A serine at the start of a helix, with exposed leucine and phenylalanine side chains just beyond it, was the landmark of the site on this target, a carrier domain-containing protein from Mycobacteriales. All structures and binding effects described here were computed, and none was measured.

Target sequence, possibly one domain of the protein: MPHPADDTLTHAVADLVAQATDGIIDVSSTETAGTSFADAGMTSLSFLRLVDALEIRYGIEIDLEHDIGSMRTVALIVEYLRAQGLP

Starting minibinder of 90 residues: SPSILQRMANSYMDLIRENGNTPEEAKEVVRAQYKKVFDLWFEVIGPPDITPEGREEALKRENAFIDSFLDDVLPLMEAGREDEIPNLIQ

The predicted pose of the binder on its target:
Amino acid sequence: MPHPADDTLTHAVADLVAQATDGIIDVSSTETAGTSFADAGMTSLSFLRLVDALEIRYGIEIDLEHDIGSMRTVALIVEYLRAQGLP
Amino acid sequence: SPSILQRMANSYMDLIRENGNTPEEAKEVVRAQYKKVFDLWFEVIGPPDITPEGREEALKRENAFIDSFLDDVLPLMEAGREDEIPNLIQ
Repeated sequence: MPHPADDTLTHAVADLVAQATDGIIDVSSTETAGTSFADAGMTSLSFLRLVDALEIRYGIEIDLEHDIGSMRTVALIVEYLRAQGLP
Repeated sequence: SPSILQRMANSYMDLIRENGNTPEEAKEVVRAQYKKVFDLWFEVIGPPDITPEGREEALKRENAFIDSFLDDVLPLMEAGREDEIPNLIQ
């Protein structure tokens, strides 16, 4: 059986993480999609840049006080976006 | 909607132009506004084993980034070149 195909949405979100952290955090594979942003060394400012990038890319509005717990990893963000009806 | 850094720049400029704050007073207000988000981050996501000293150092580093960014915003604002602020944000 071939390796499971990487999710296109997962790769797109991981690219935004890399952009928000100026390339410092590379969580671009299925094996790293569950990595906690805190464990990867993300700062709160870089996290806010990630949130901004998500809002712009997907045309959504993120309420951090209610949604921040769903944003600890790439995989959780993917689930959050899919719950918003996004591909 | 504008990015968080663009919103910081807009708040900074309004504090100076609308409220008459000095650049340093405006930075203090922006840092205080950011502190609220910083605290939320560490309460929900941040490393669970960070020491109080490590958390304070992280805040100092992020405030230094904010200060440096706003130092770049100020001359653009004074020259009427606000439309170039997105170039700082990339």

In the starting model, that serine, target Ser44, formed hydrogen bonds with binder Tyr34 and Glu62. The binder's second helix laid Leu40, Trp41, Val44 and Ile45 across a largely nonpolar surface that included target Phe47, Leu64 and Ile68. Its first helix met target Asp52 through Ile4 and Arg7, while Phe65 in its third helix rested on target Leu45. Each variant was made from the running best and compared with it.

## Variant 1: R7Y and E62R

Together, R7Y in the first helix and E62R in the third gave a predicted loss. Binder Arg7 had formed a salt bridge with target Asp52, and Glu62 had hydrogen-bonded to target Ser44 and the Leu45 backbone. Neither new residue held a steady contact, so either could have been responsible.

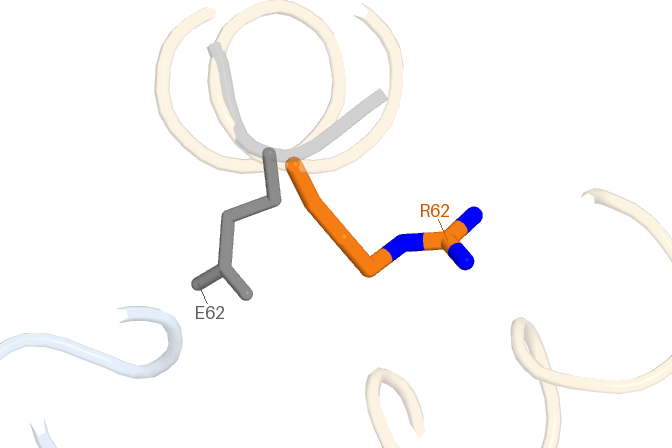
E62R with the old binder laid onto the new pose, the old side chain gray and the new one orange; target residues, blue in close-ups, were too distant to draw. These views use one predicted model apiece and draw its polar contacts as dashes; the description keeps to bonds found in a majority of the models.

## Variant 2: L40E

With L40E in the second helix, the modelled interface deteriorated. Leucine had lain against target Leu64, Glu65 and Ile68, whereas glutamate reached only Ile68, and binder Tyr34 lost its hydrogen bonds to the target. A carboxylate was probably ill suited to a nonpolar patch bordered by another acid.

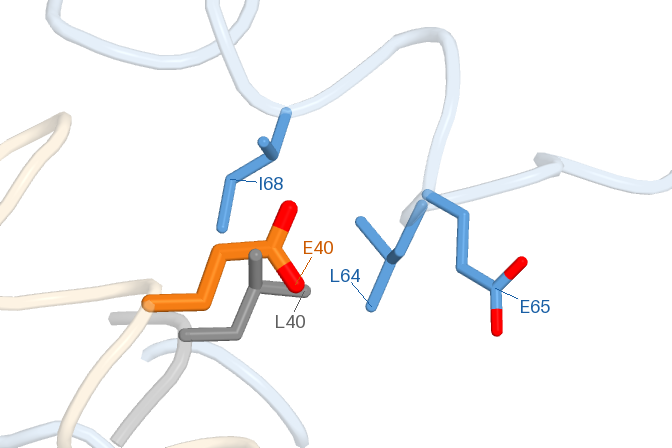
L40E with target Leu64, Glu65 and Ile68.

## Variant 3: L40M and W41S

The second-helix replacements L40M and W41S produced a large predicted loss. Binder Trp41 had covered target Met42, Thr43, Ser44 and Phe47, next to the patch held by binder Leu40. The variant could not be placed reliably on the target. Removing the large ring was a plausible cause, although the methionine's effect was not separated from it.

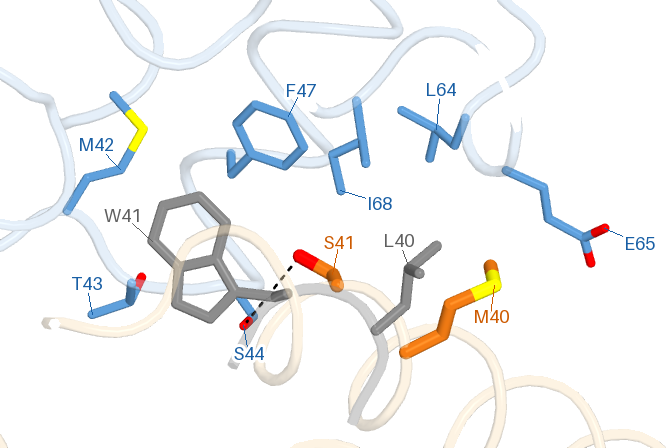
W41S and L40M with target residues including Met42, Phe47, Leu64 and Ile68.

## Variant 4: I4R

I4R, in the first helix, outperformed the starting design in silico and became the running best. Isoleucine had touched target Leu48, Arg49 and Asp52. Arginine kept the backbone hydrogen bond to Asp52 and added salt bridges with target Asp52 and Glu55, plus a hydrogen bond to the target Ile62 backbone. A long, positive side chain appeared to suit this acidic region. Meanwhile, binder Arg7 switched from Asp52 to Glu55, and binder Tyr34 and Glu62 lost some hydrogen bonding to the target backbone.

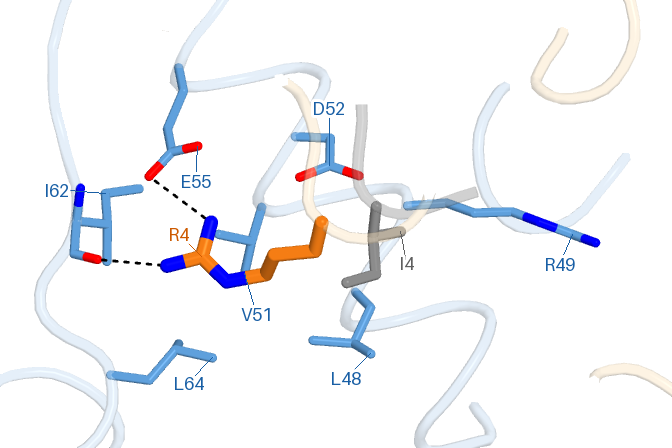
I4R with target residues including Asp52, Glu55 and Ile62.

## Variant 5: R7Y

Made alone on the design carrying I4R, R7Y had a negative predicted effect. The salt bridge from binder Arg7 to target Glu55 disappeared, and tyrosine found no lasting partner. This suggested that positive charge was useful at this first-helix position too.

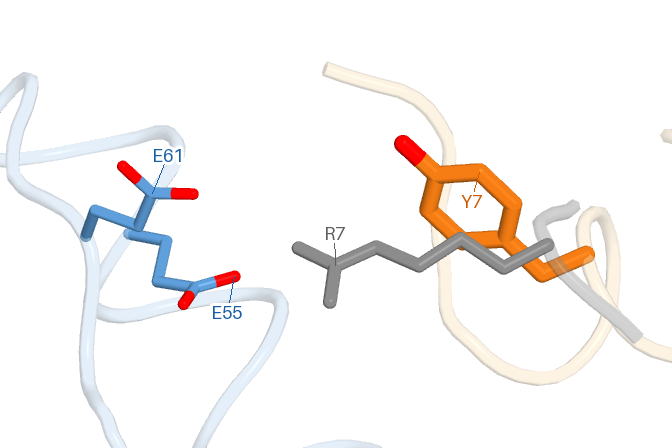
R7Y with target Glu55 and Glu61.

## Variant 6: E62F

Computed binding went up with E62F in the third helix, and the replacement was carried forward. Glutamate had hydrogen-bonded to target Ser44 and touched Leu45, while phenylalanine lay across Ser44, Leu45 and Leu48. Covering these leucines probably outweighed the lost polar contact. Elsewhere, binder Ser3 engaged target Asp52 and Ile56, and binder Arg4 gained target Val51 but lost its Asp52 salt bridge. Binder Tyr34 gave up its hydrogen bond to Ser44 and its packing against Leu45.

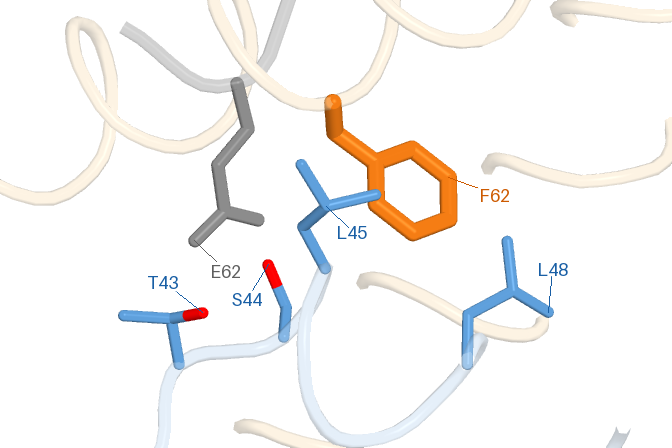
E62F with target Thr43, Ser44, Leu45 and Leu48.

## Variant 7: S3I

S3I, in the loop before the first helix, sent computed binding sharply down. Serine had hydrogen-bonded to target Asp52 and touched Ile56, but isoleucine only grazed Asp52. Binder Arg4 and Arg7 also lost polar contacts with target Glu55, suggesting that the small hydroxyl-bearing residue helped seat the adjoining helix.

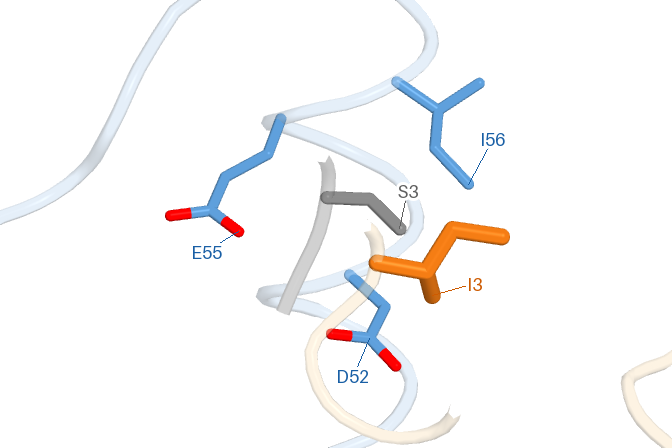
S3I with target Asp52, Glu55 and Ile56.

## Variant 8: R4P

The predicted effect of R4P in the first helix was strongly negative. Arginine had stretched along target Leu48, Val51, Asp52, Glu55 and Leu64, pairing with Glu55 and hydrogen-bonding to the Ile62 backbone. Proline retained only packing against Asp52 and Glu55. Lacking reach, charge and a backbone amide hydrogen, it presumably could not sustain that network.

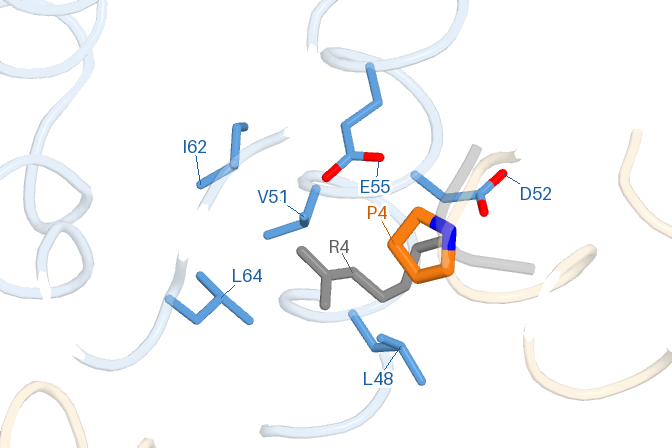
R4P with target Leu48, Val51, Asp52, Glu55, Ile62 and Leu64.

## Variant 9: I45W

The variant with I45W, at the end of the second helix, underperformed by a wide margin in silico. Isoleucine had fitted against target Phe47, Ile68, Met71 and Arg72. Tryptophan kept Met71 and Arg72 but exchanged the others for target Phe37 and Ala38. The indole may have been too bulky for the space beside Phe47 and Ile68.

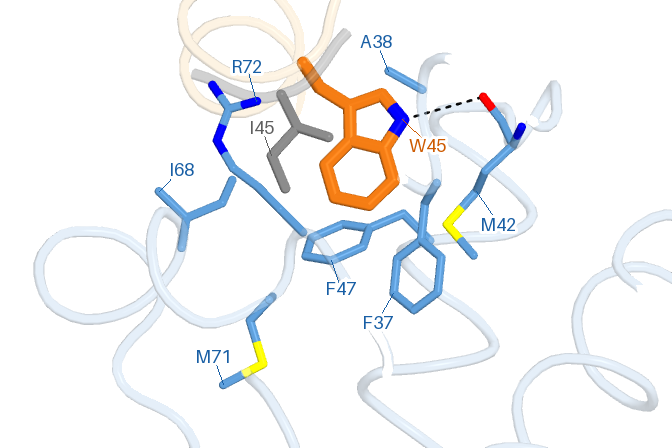
I45W with target residues including Phe37, Ala38, Phe47 and Ile68.

## Variant 10: A58K

A58K in the third helix brought a predicted loss. Alanine had made glancing contact with target Ser44, and lysine made equally faint contact with Thr43, so the contacts explained little. One possibility was that positive charge was disfavored near the amino end of the target helix, which carries a partial positive charge.

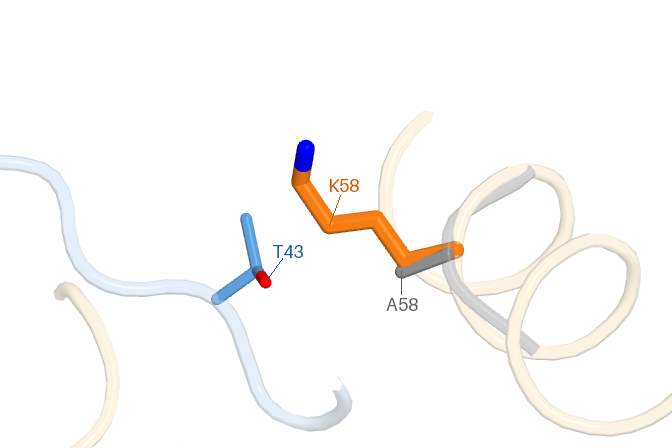
A58K with target Thr43.

## Variant 11: A58T

With A58T at the same position, the modelled interface deteriorated markedly. Threonine, like alanine, only brushed target Ser44, which left the size of the effect unexplained locally. Farther away, binder Arg4 lost target Val51 and its Glu55 salt bridge, and binder Tyr34 lost target Leu48. A beta-branched residue may have disturbed the helix and shifted the binder.

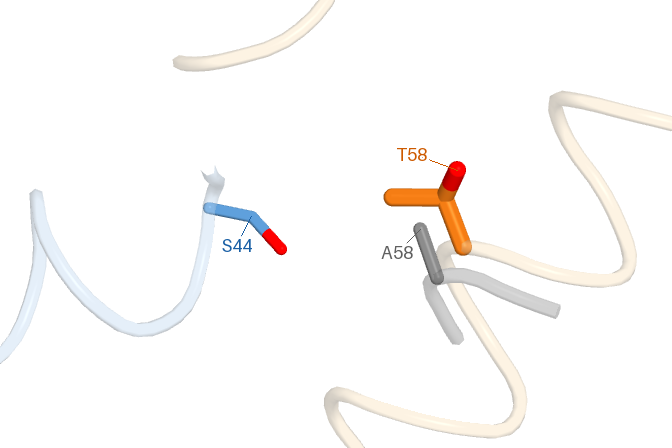
A58T with target Ser44.

## Variant 12: Q33I and F62Q

Combining Q33I in the second helix with F62Q in the third caused a large predicted loss. Binder position 33 had no stable target contact before or after. Binder Gln62 hydrogen-bonded to target Ser44 and touched Leu45 but no longer covered Leu48, and binder Ser3 and Arg4 lost contacts as well. This agreed with a preference for phenylalanine at position 62, though a contribution from Q33I could not be excluded.

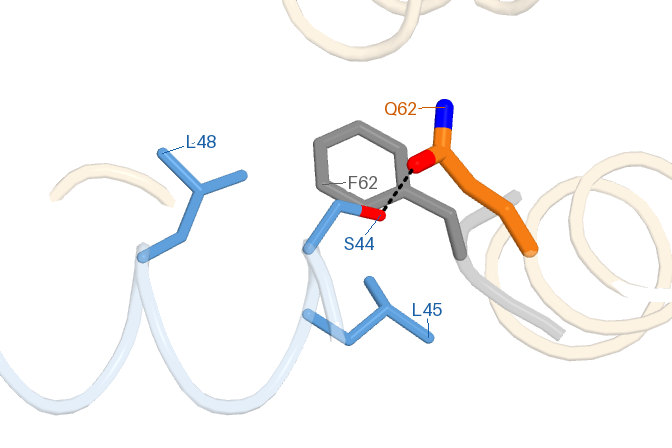
F62Q with target Ser44, Leu45 and Leu48.

## Variant 13: M8R

Computed binding went down with M8R in the first helix. Methionine had skimmed target Leu48, and arginine made no persistent contact. Binder Phe65 and Ile89 picked up contacts, but binder Arg4 lost its salt bridge to target Glu55 and its packing against Val51 and Asp52. An unpaired positive charge one turn away may have unsettled Arg4.

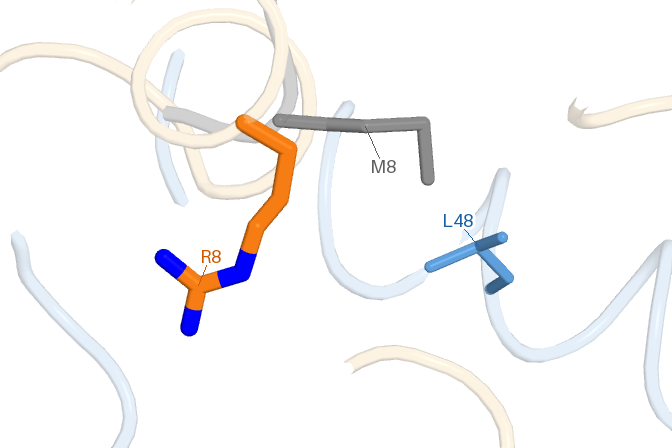
M8R with target Leu48.

## Variant 14: S1H

S1H, at the binder's amino terminus, left computed binding essentially unchanged and was not retained. Serine had scarcely reached target Glu61, while histidine leaned on target Gly59. Neither peripheral contact seemed to matter much.

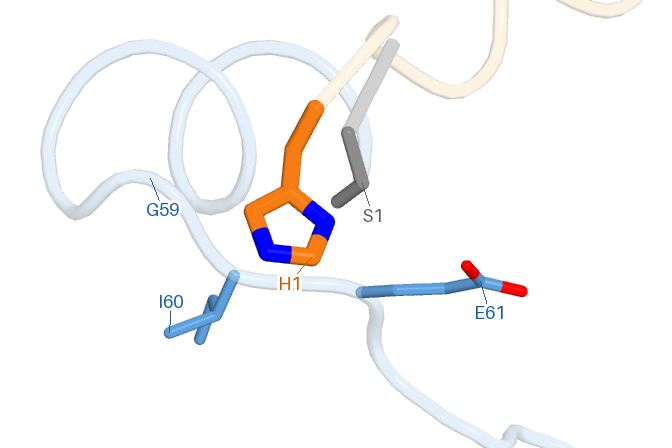
S1H with target Gly59, Ile60 and Glu61.

## Variant 15: F65L

F65L in the third helix had a strongly negative predicted effect. Both side chains contacted target Leu45, but with leucine in place, binder Leu5 and Tyr34 came away from target Leu48. The aromatic ring may therefore have supported the surrounding binder residues as well as touching the target.

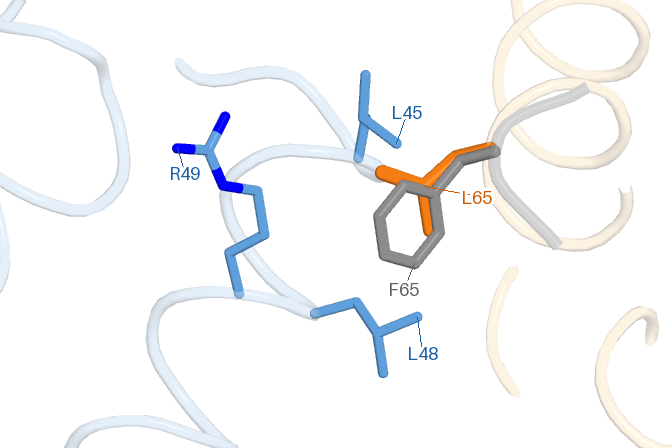
F65L with target Leu45, Leu48 and Arg49.

## Variant 16: W41F and A58E

W41F in the second helix and A58E in the third together gave a predicted gain, and both joined I4R and E62F in the running best. Phenylalanine preserved the tryptophan's contacts with target Met42, Thr43, Ser44 and Phe47. Where alanine had hardly reached the target, binder Glu58 met Thr43 and hydrogen-bonded to the backbone and side chain of Ser44. Binder Ile45 lost contact with target Arg72. A carboxylate suits the free backbone amides at the start of a helix, which offered a plausible explanation, but neither replacement was tested alone.

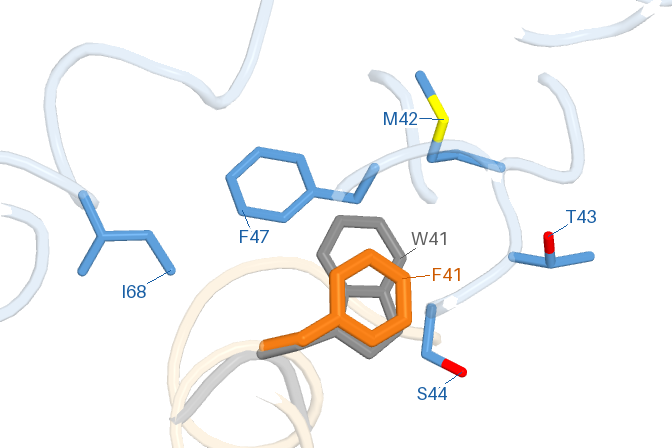
W41F with target Met42, Thr43, Ser44, Phe47 and Ile68.

## Variant 17: S3L

S3L, in the amino-terminal loop, greatly underperformed the running best in silico. Leucine touched target Glu55 and Ile56 but could not reproduce the serine's hydrogen bond to Asp52, and binder Arg4 lost packing against target Val51, Asp52 and Glu55. As with S3I, a larger nonpolar residue appeared to disrupt its neighbor.

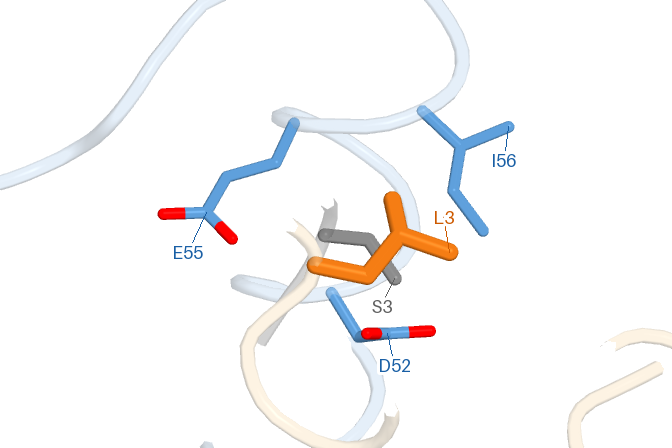
S3L with target Asp52, Glu55 and Ile56.

## Variant 18: R7N and G46F

When R7N in the first helix was paired with G46F in the loop after the second, the modelled interface deteriorated severely. Binder Arg7 had formed salt bridges with target Glu55 and Glu61, and the shorter, neutral asparagine held neither. Binder Ser3 and Arg4 also lost hydrogen bonds, while position 46 stayed in marginal contact with target Ala38. The lost charge pairing echoed R7Y, but replacing a loop glycine could also have strained the backbone.

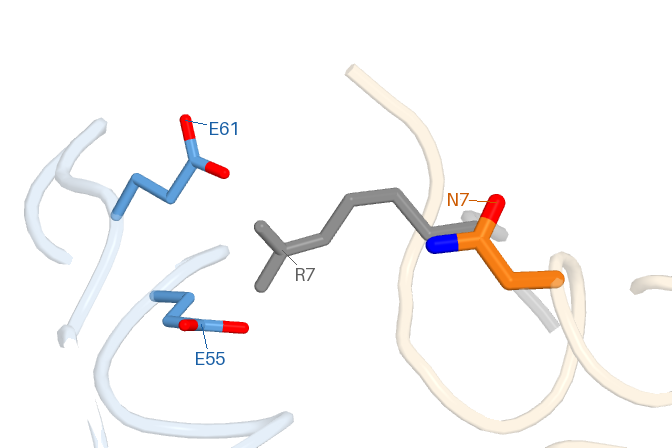
R7N with target Glu55 and Glu61.

## Variant 19: F41Y and F65Y

The joint predicted effect of F41Y and F65Y, in the second and third helices, was about neutral, and the running best stood. Both rings kept their contacts. Binder Tyr41 added a hydrogen bond to the target Met42 backbone, and Tyr65 also reached target Arg49. The cost of removing water from the hydroxyls may have offset these additions.

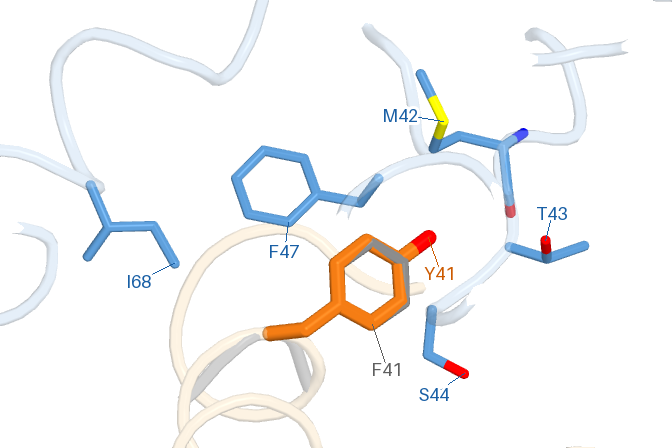
F41Y with target Met42, Thr43, Ser44, Phe47 and Ile68.

## The design and its site

The best design overall carried I4R, W41F, A58E and E62F. It showed a large predicted gain over the start, and its interface was modelled with confidence.

Final sequence: SPSRLQRMANSYMDLIRENGNTPEEAKEVVRAQYKKVFDLFFEVIGPPDITPEGREEELKRFNAFIDSFLDDVLPLMEAGREDEIPNLIQ

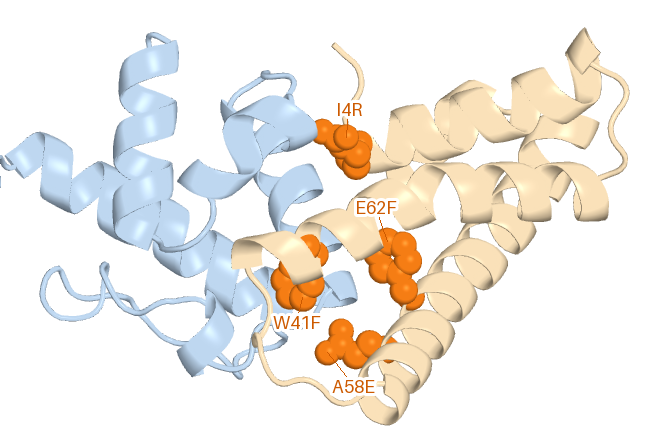
The whole final complex, with the target pale blue, the binder pale orange and the side chains that differ from the start as orange spheres.

At the target's acidic region of Asp52, Glu55 and Glu61, the predictions favored arginines at binder positions 4 and 7, preceded by a small hydrogen-bonding serine at 3. Over target Leu45 and Leu48, they favored aromatic rings at binder positions 62 and 65. The surface around target Phe47, Leu64 and Ile68 was best served by aliphatic residues at binder positions 40 and 45 and an aromatic one at 41. Beside target Ser44, glutamate at binder position 58 was favored, at least in combination with Phe41.

The predictions argued against bulky nonpolar residues at binder position 3, proline at 4, loss of charge at 7, arginine at 8, an acid at 40, tryptophan at 45, lysine or threonine at 58, and leucine at 65. Paired replacements that removed the ring at 41 or 62 were also strongly disfavored.